The starting design is a 94-residue minibinder that rests its first helix, its third strand and nearby loops against a bacterial DUF192 domain-containing protein.

Target sequence: MNYLSWILITIIIYPSYLIASNPNLLEASYIKACYKKTICFNLEHANTIKKRTKGLMYRRSLKDNHGMIFSWEEKQYISMWMKNTYISLDMIWLNEKFKVICTKEDAIPFDTTPITCSKKANYVIELNAGTIKKHMIKKNKKFKLNVISEQQ

Starting binder sequence: EEEKRKVKVNFSLKINGGEPIKKIVELELPKKNPLSSEQIIVLLIEQFAKDSNIDLKFEDYDIKEAKFNGKPLKDHEAILDKLDIENIVEVVVV

Folding the sequences together gives this model.
Amino acid sequence: MNYLSWILITIIIYPSYLIASNPNLLEASYIKACYKKTICFNLEHANTIKKRTKGLMYRRSLKDNHGMIFSWEEKQYISMWMKNTYISLDMIWLNEKFKVICTKEDAIPFDTTPITCSKKANYVIELNAGTIKKHMIKKNKKFKLNVISEQQ
Amino acid sequence: EEEKRKVKVNFSLKINGGEPIKKIVELELPKKNPLSSEQIIVLLIEQFAKDSNIDLKFEDYDIKEAKFNGKPLKDHEAILDKLDIENIVEVVVV
Repeated sequence: MNYLSWILITIIIYPSYLIASNPNLLEASYIKACYKKTICFNLEHANTIKKRTKGLMYRRSLKDNHGMIFSWEEKQYISMWMKNTYISLDMIWLNEKFKVICTKEDAIPFDTTPITCSKKANYVIELNAGTIKKHMIKKNKKFKLNVISEQQ
Repeated sequence: EEEKRKVKVNFSLKINGGEPIKKIVELELPKKNPLSSEQIIVLLIEQFAKDSNIDLKFEDYDIKEAKFNGKPLKDHEAILDKLDIENIVEVVVV
């Protein structure tokens, strides 16, 4: 009996599906995130330690449809804070399928107390405070993410 | 219950291509709502600057790389429970 061919087929199938969720998204500088097709945000992408540690620090304002999306290579518990952040923010944690798993409304400027989600996530979106309430953004609903050209 | 704990960290910081400077840095860390590895690195740099009487404001530098025990720190790697004088955190800023 040839057990080796059975094992090899199983191994090859599973790892590829977990890694290839969207390589272009990981490298993009800007991401458009849409809720219920018509509610869209143009997001700066923080995908490096340099960009994630700076975040939206020192920003005096954001346009209503602008913000930042933070990404990590692997699913993890993600902690955010308002260190050096002048404007109040809403925060949305997304899993690998872009499902909303946690939210924080009206994060307090300059508050270094860690803000966490009890579930593992791949992304956090930061928007102007009040955005979650305005658009009725709910847990267990999904965003659709698309790469935006750097020229836009 | 105590809200914070003290941790001594073996820390190495290289600034603008200069020589790495190594120090034991003591942090006060919350027991609840654990910080991320990247947040810990920000706190280490600030405390190092204070201990060394260096004027190094967060807005004036960018973190270029971080290592834990000689290996590049992966963005999913949790180091909070591994911080002590036996483990080294190495950071490069520019």

Every structure and effect here is computed by a model that predicts and rates the interface; nothing is measured.

Residues belong to the binder unless marked as the target's. L35, Q39, V42 and L43 gather around target W81, and Q39 also hydrogen-bonds to target S79. E38, E46 and D62 form salt bridges with basic target residues. The backbones of F58 and Y61 hydrogen-bond to target K54, while D75 and H76 lie along target W72 to Q76. This design is the first template, the best so far, on which each variant is built.

I63->K replaces a strand residue touching target I49 and T53. The variant is predicted to engage the target less strongly than the template does. Lysine reaches only target I49, and the backbone bonds to target K54 disappear. A long, charged side chain probably suits this nonpolar contact poorly.

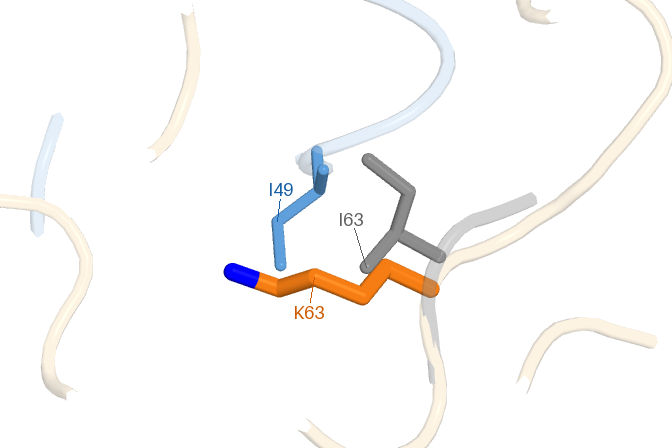
I63->K beside target I49, with the old side chain in gray (overlaid on the new pose), the new one in orange and the target in blue. Only one of the repeated predictions is pictured each time, with dashes for its possible hydrogen bonds; the discussion ignores those that don't recur across predictions.

V42->M, E59->N, D75->Q and H76->N come together. V42 touches target T53, W81 and K83, E59 touches target Y58, and the other two line target W72 to Q76. Under these mutations, the modelled interface becomes much weaker. Methionine adds target M57, but N76 hardly reaches the target, and target K54 loses its backbone bonds and salt bridge. That loss may matter, though no single mutation can be blamed.

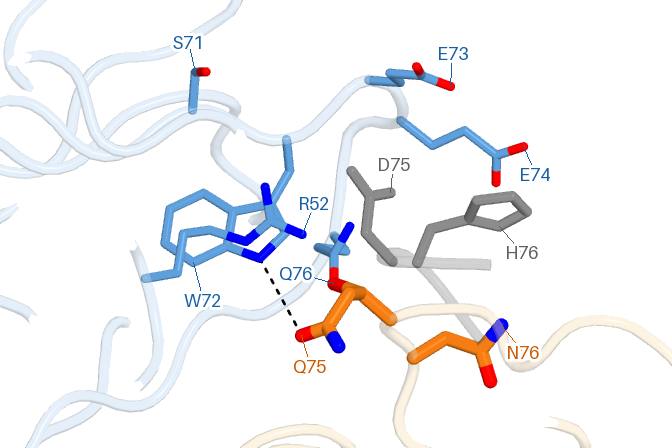
D75->Q and H76->N near target W72, E73, E74 and Q76.

L35->P, Q39->M, F58->Y and H76->D alter residues whose partners include target W81, S79, M57 and E74, respectively. Predicted affinity goes down. The tyrosine gains a hydrogen bond to the backbone of target T53, but proline leaves target W81, methionine loses the hydrogen bonds to target S79, and aspartate leaves target E74. The losses plausibly outweigh the gain.

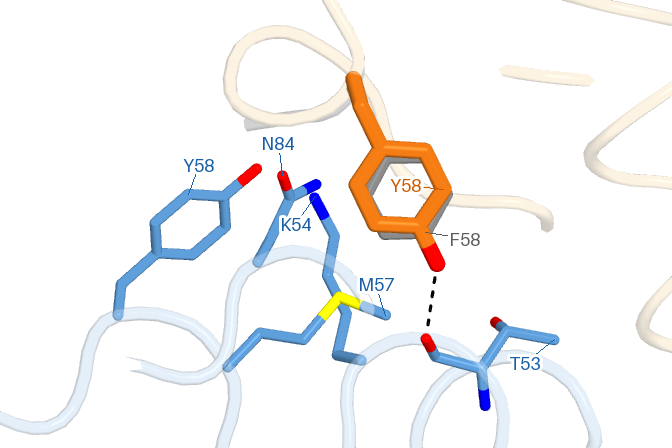
F58->Y among target T53, K54, M57 and Y58.

Consider P34->T, at a loop residue that only grazes target S79. It leaves predicted binding about the same, so proline stays. Threonine touches target P114 and its backbone bonds to target S79, apparently to little benefit.

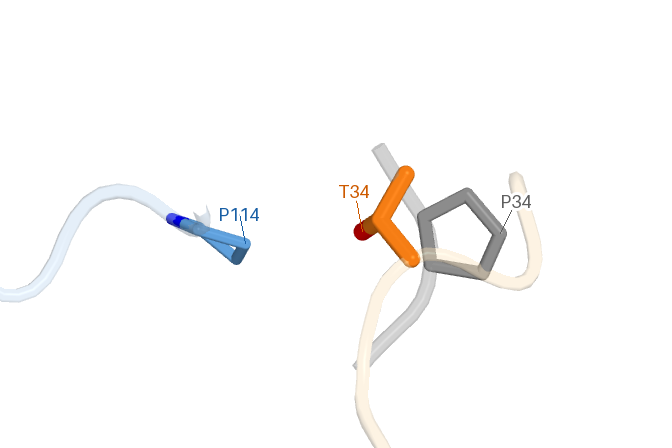
P34->T beside target P114.

Q39->K replaces the amide that bonds to both backbone and side chain of target S79. This variant is expected to hold the target less strongly than the template does. Lysine lies against target M80 and W81 and still bonds to the backbone of target S79, but loses its hydroxyl. Glutamine may fit better because it both donates and accepts hydrogen bonds.

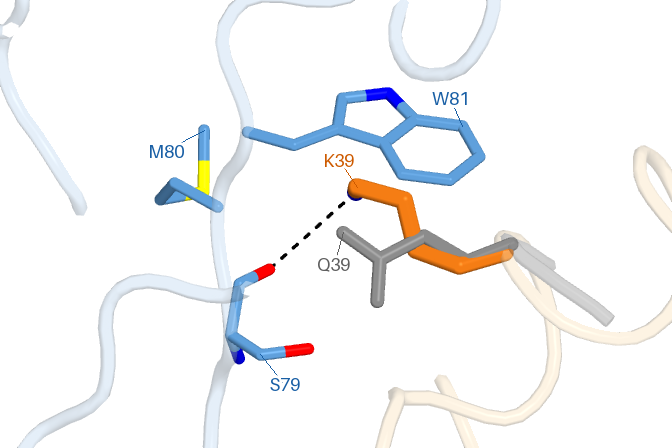
Q39->K with target S79, M80 and W81.

E38->A, Q39->M, E59->D and H76->D change partners of target R52, S79, Y58 and E74, respectively. The computed interface becomes far weaker. The salt bridge to target R52 and the side-chain bonds to target S79 vanish. D59 pairs with target K54, which gives up its bonds to F58, Y61 and D62, suggesting that the aspartate draws it from a better arrangement.

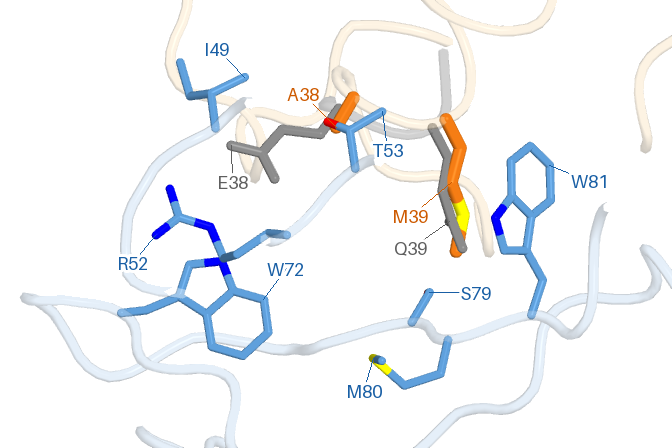
Q39->M and E38->A with target I49, R52, S79 and W81.

L35->S, E38->L, I63->Y and D75->Q replace residues contacting target W81, R52, T53 and W72, respectively. Predicted affinity falls. All those contacts go, and L38, Y63 and Q75 each touch target I49. Crowding that residue seems a poor substitute for a broader interface.

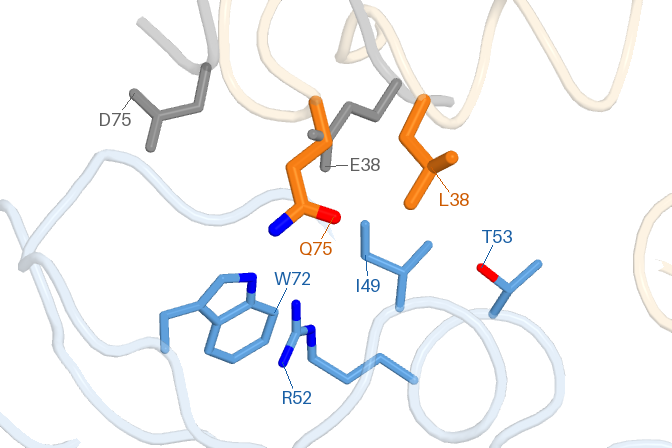
D75->Q and E38->L near target I49, R52 and W72, with the old binder overlaid on the new pose.

Take P34->I, D60->S, D62->E and I63->T. P34 and D60 make only marginal contact, whereas D62 bridges target K50 and K54, and I63 touches target I49 and T53. The combination badly hurts predicted binding. Glutamate holds only target K50, threonine has no stable contact, and the backbone bonds to target K54 break. The strand mutations are the likelier cause, though neither is isolated.

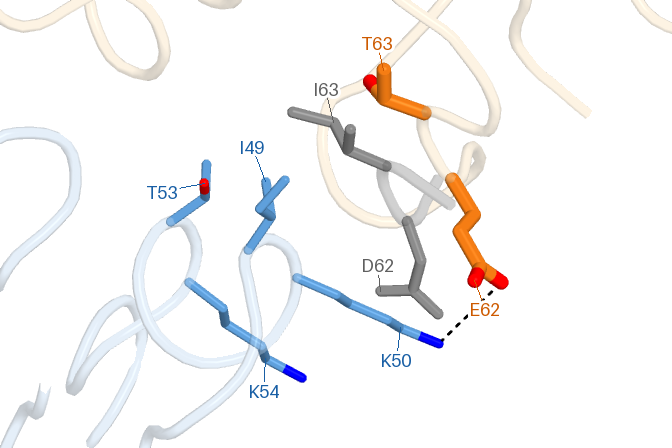
D62->E and I63->T with target I49, K50, T53 and K54.

D62->Q removes the charge that pairs with target K50 and K54. The variant is modelled as engaging less strongly than the template. Glutamine still touches target K50, but the salt bridges go, as do the backbone bonds to target K54. A short acid probably positions that lysine for the binder's loop, which the longer glutamate also failed to do.

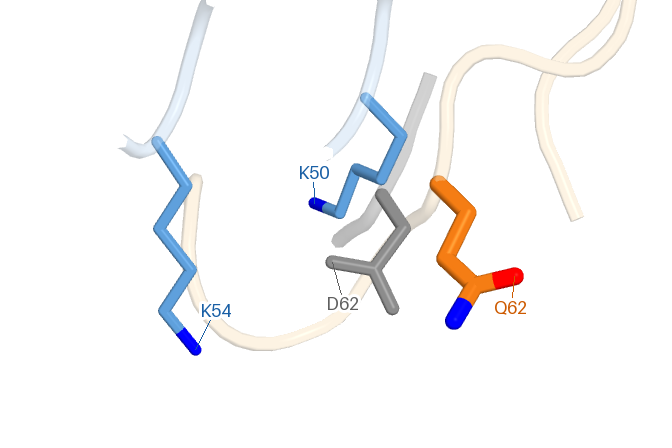
D62->Q beside target K50 and K54.

E59->K reverses the charge of a loop residue resting on target Y58. The predicted interface becomes stronger, and this variant is now the template. Lysine keeps the contact and adds a hydrogen bond from its backbone to target Y58. Since that bond does not require lysine, the benefit may come from a better-seated loop.

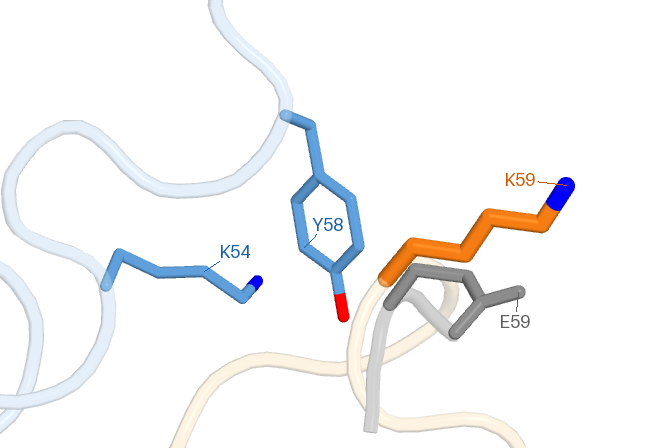
E59->K near target K54 and Y58.

F58->Y, K59->D, F68->R and H76->D are combined. F58 nestles among target T53, K54, M57 and Y58, K59 bonds to target Y58, H76 touches target E74, and F68 makes no lasting contact. Predicted affinity drops sharply. The new tyrosine only skims its site, and D59 again pairs with target K54 as Y61 and D62 lose it. Competition for that lysine is a plausible contributor.

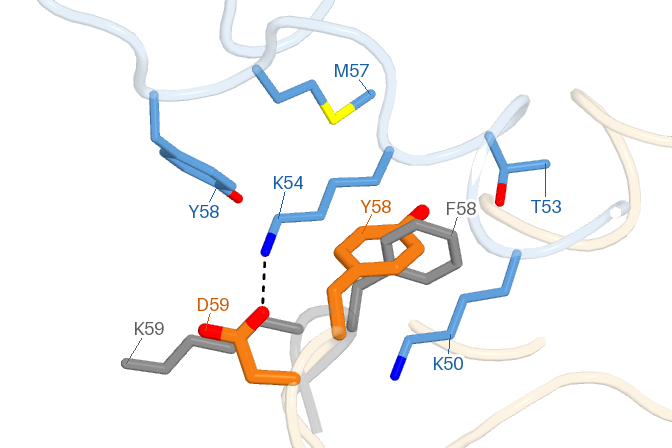
F58->Y and K59->D near target T53, K54, M57 and Y58, with the old binder overlaid on the new pose.

Turn to L35->F, where leucine touches target W81 and P114. It makes no clear difference to predicted binding, and leucine stays. The ring keeps both partners, so either hydrophobic residue seems adequate. Q39 loses its bond to the hydroxyl of target S79, perhaps offset by a new bond to that serine from the P34 backbone.

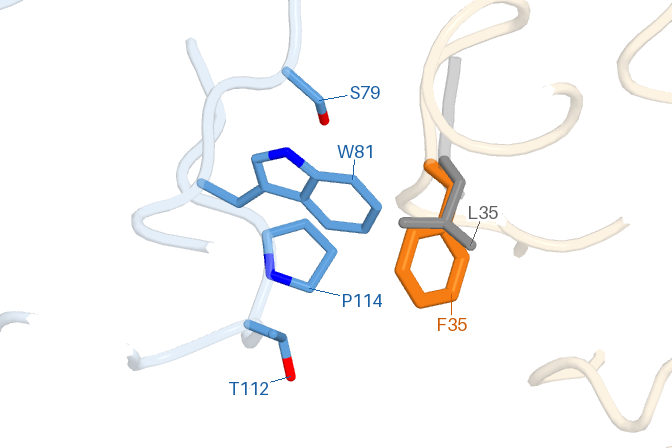
L35->F with target S79, W81 and P114.

E38->D, Q39->N, F58->Q and H76->S alter partners of target R52, S79, M57 and E74, respectively. The variant is predicted to engage more weakly than the template. Aspartate preserves the salt bridge, Q58 bonds to target T53 and N84, and S76 bonds to target Y77, but the shorter N39 misses target S79. The new polar contacts apparently cannot replace that anchor and the phenylalanine ring.

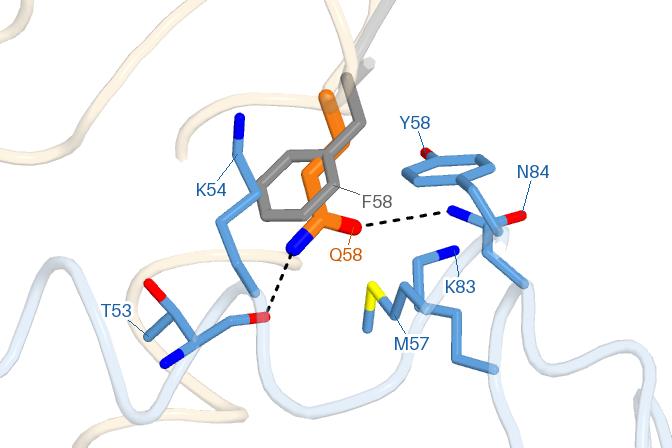
F58->Q among target T53, K54, M57 and N84.

Q39->H changes the glutamine that bonds to target S79 and lies on target W81. With this mutation, the modelled interface weakens. Histidine touches target S79, M80 and W81 but forms no hydrogen bond there, suggesting that filling this space is not enough.

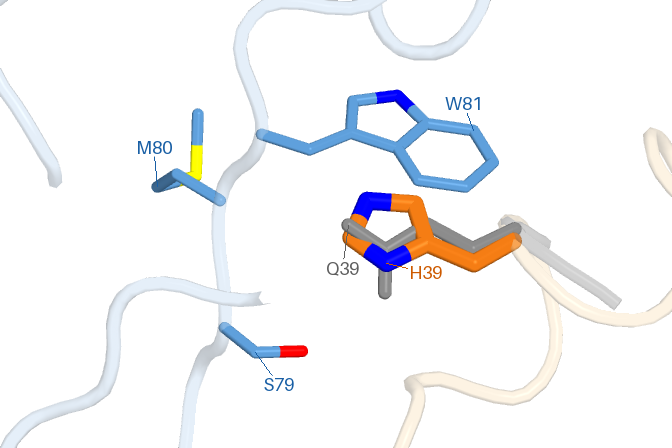
Q39->H with target S79, M80 and W81.

A66->Y enlarges a strand residue that scarcely reaches target I49. Predicted affinity goes down. Tyrosine now rests against target I49, while D75 loses close contact with target E73. These contacts do not clearly explain the decline.

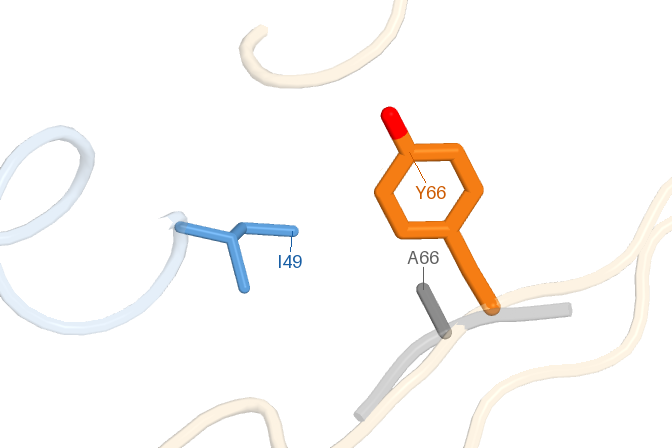
A66->Y beside target I49.

Now consider K14->S, S36->M, I41->V and I63->V. K14 has no stable target contact, S36 grazes target S79, I41 grazes target I49, and I63 touches target I49 and T53. The set helps predicted binding, and all four enter the template. Methionine spreads over target W72, I78 and S79, and P34 gains a backbone bond to target S79. V63 keeps target I49, while S14 and V41 stay off the target. The added hydrophobic contact at position 36 is a plausible reason, but no variant separates it from the rest.

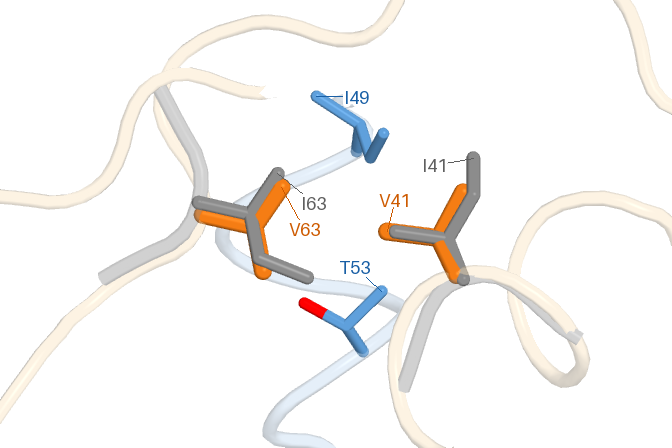
I63->V and I41->V near target I49 and T53.

P34->K replaces a proline that now touches target P114 and T116 and bonds through its backbone to target S79. The variant is expected to engage about as strongly as the template, and is not kept. Lysine preserves those contacts, and D75 gains a salt bridge to target R52. Position 34 seems tolerant, perhaps because its hydrogen bond needs only the backbone.

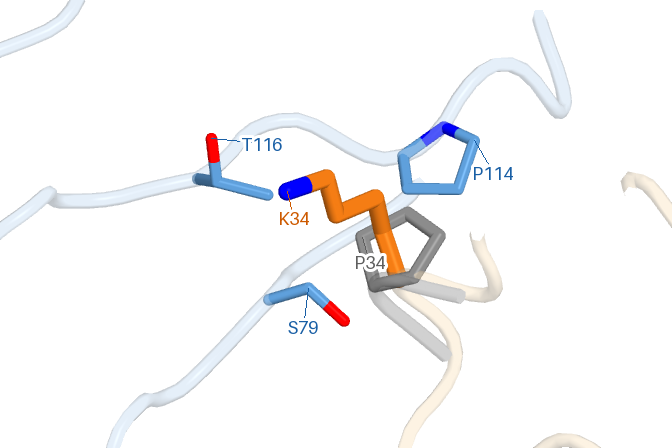
P34->K with target S79, P114 and T116.

The best design overall carries K14->S, S36->M, I41->V, E59->K and I63->V. Its interface is confidently modelled, and it is predicted to bind better than the starting design.

Final binder sequence: EEEKRKVKVNFSLSINGGEPIKKIVELELPKKNPLMSEQIVVLLIEQFAKDSNIDLKFKDYDVKEAKFNGKPLKDHEAILDKLDIENIVEVVVV

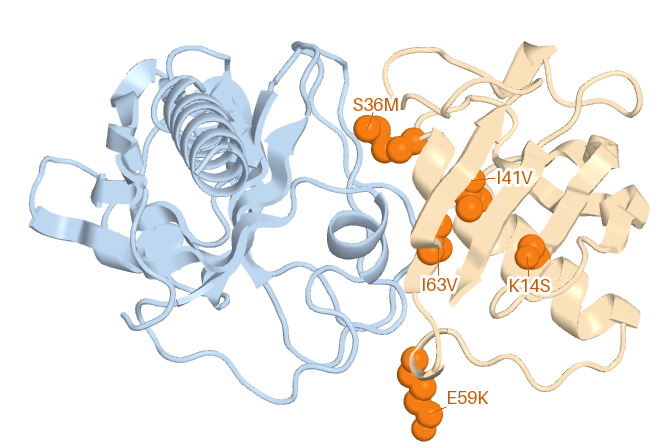
The final complex, with the target in pale blue, the binder in pale orange and the mutated side chains as orange spheres.

The predictions favor a binder that surrounds target W81 with hydrophobic side chains at 35, 42 and 43, with leucine or phenylalanine serving at 35. They favor glutamine at 39 for hydrogen bonding to target S79, and probably methionine at 36 to reach target W72 and I78. Around target K54 and Y58, the preferred arrangement is phenylalanine at 58, lysine at 59 and aspartate at 62, with isoleucine or valine at 63 against target I49. The best design also retains acids at 38 and 46 opposite target R52 and K83, along with D75 and H76, though none of these is tested alone.

The predictions argue against replacing Q39, neutralizing D62, or placing lysine at 63 or tyrosine at 66. Aspartate at 59 is suspect too, although it appears only in combinations. Added contacts are no guarantee of better predicted binding, particularly when they come at the cost of the bonds around target K54.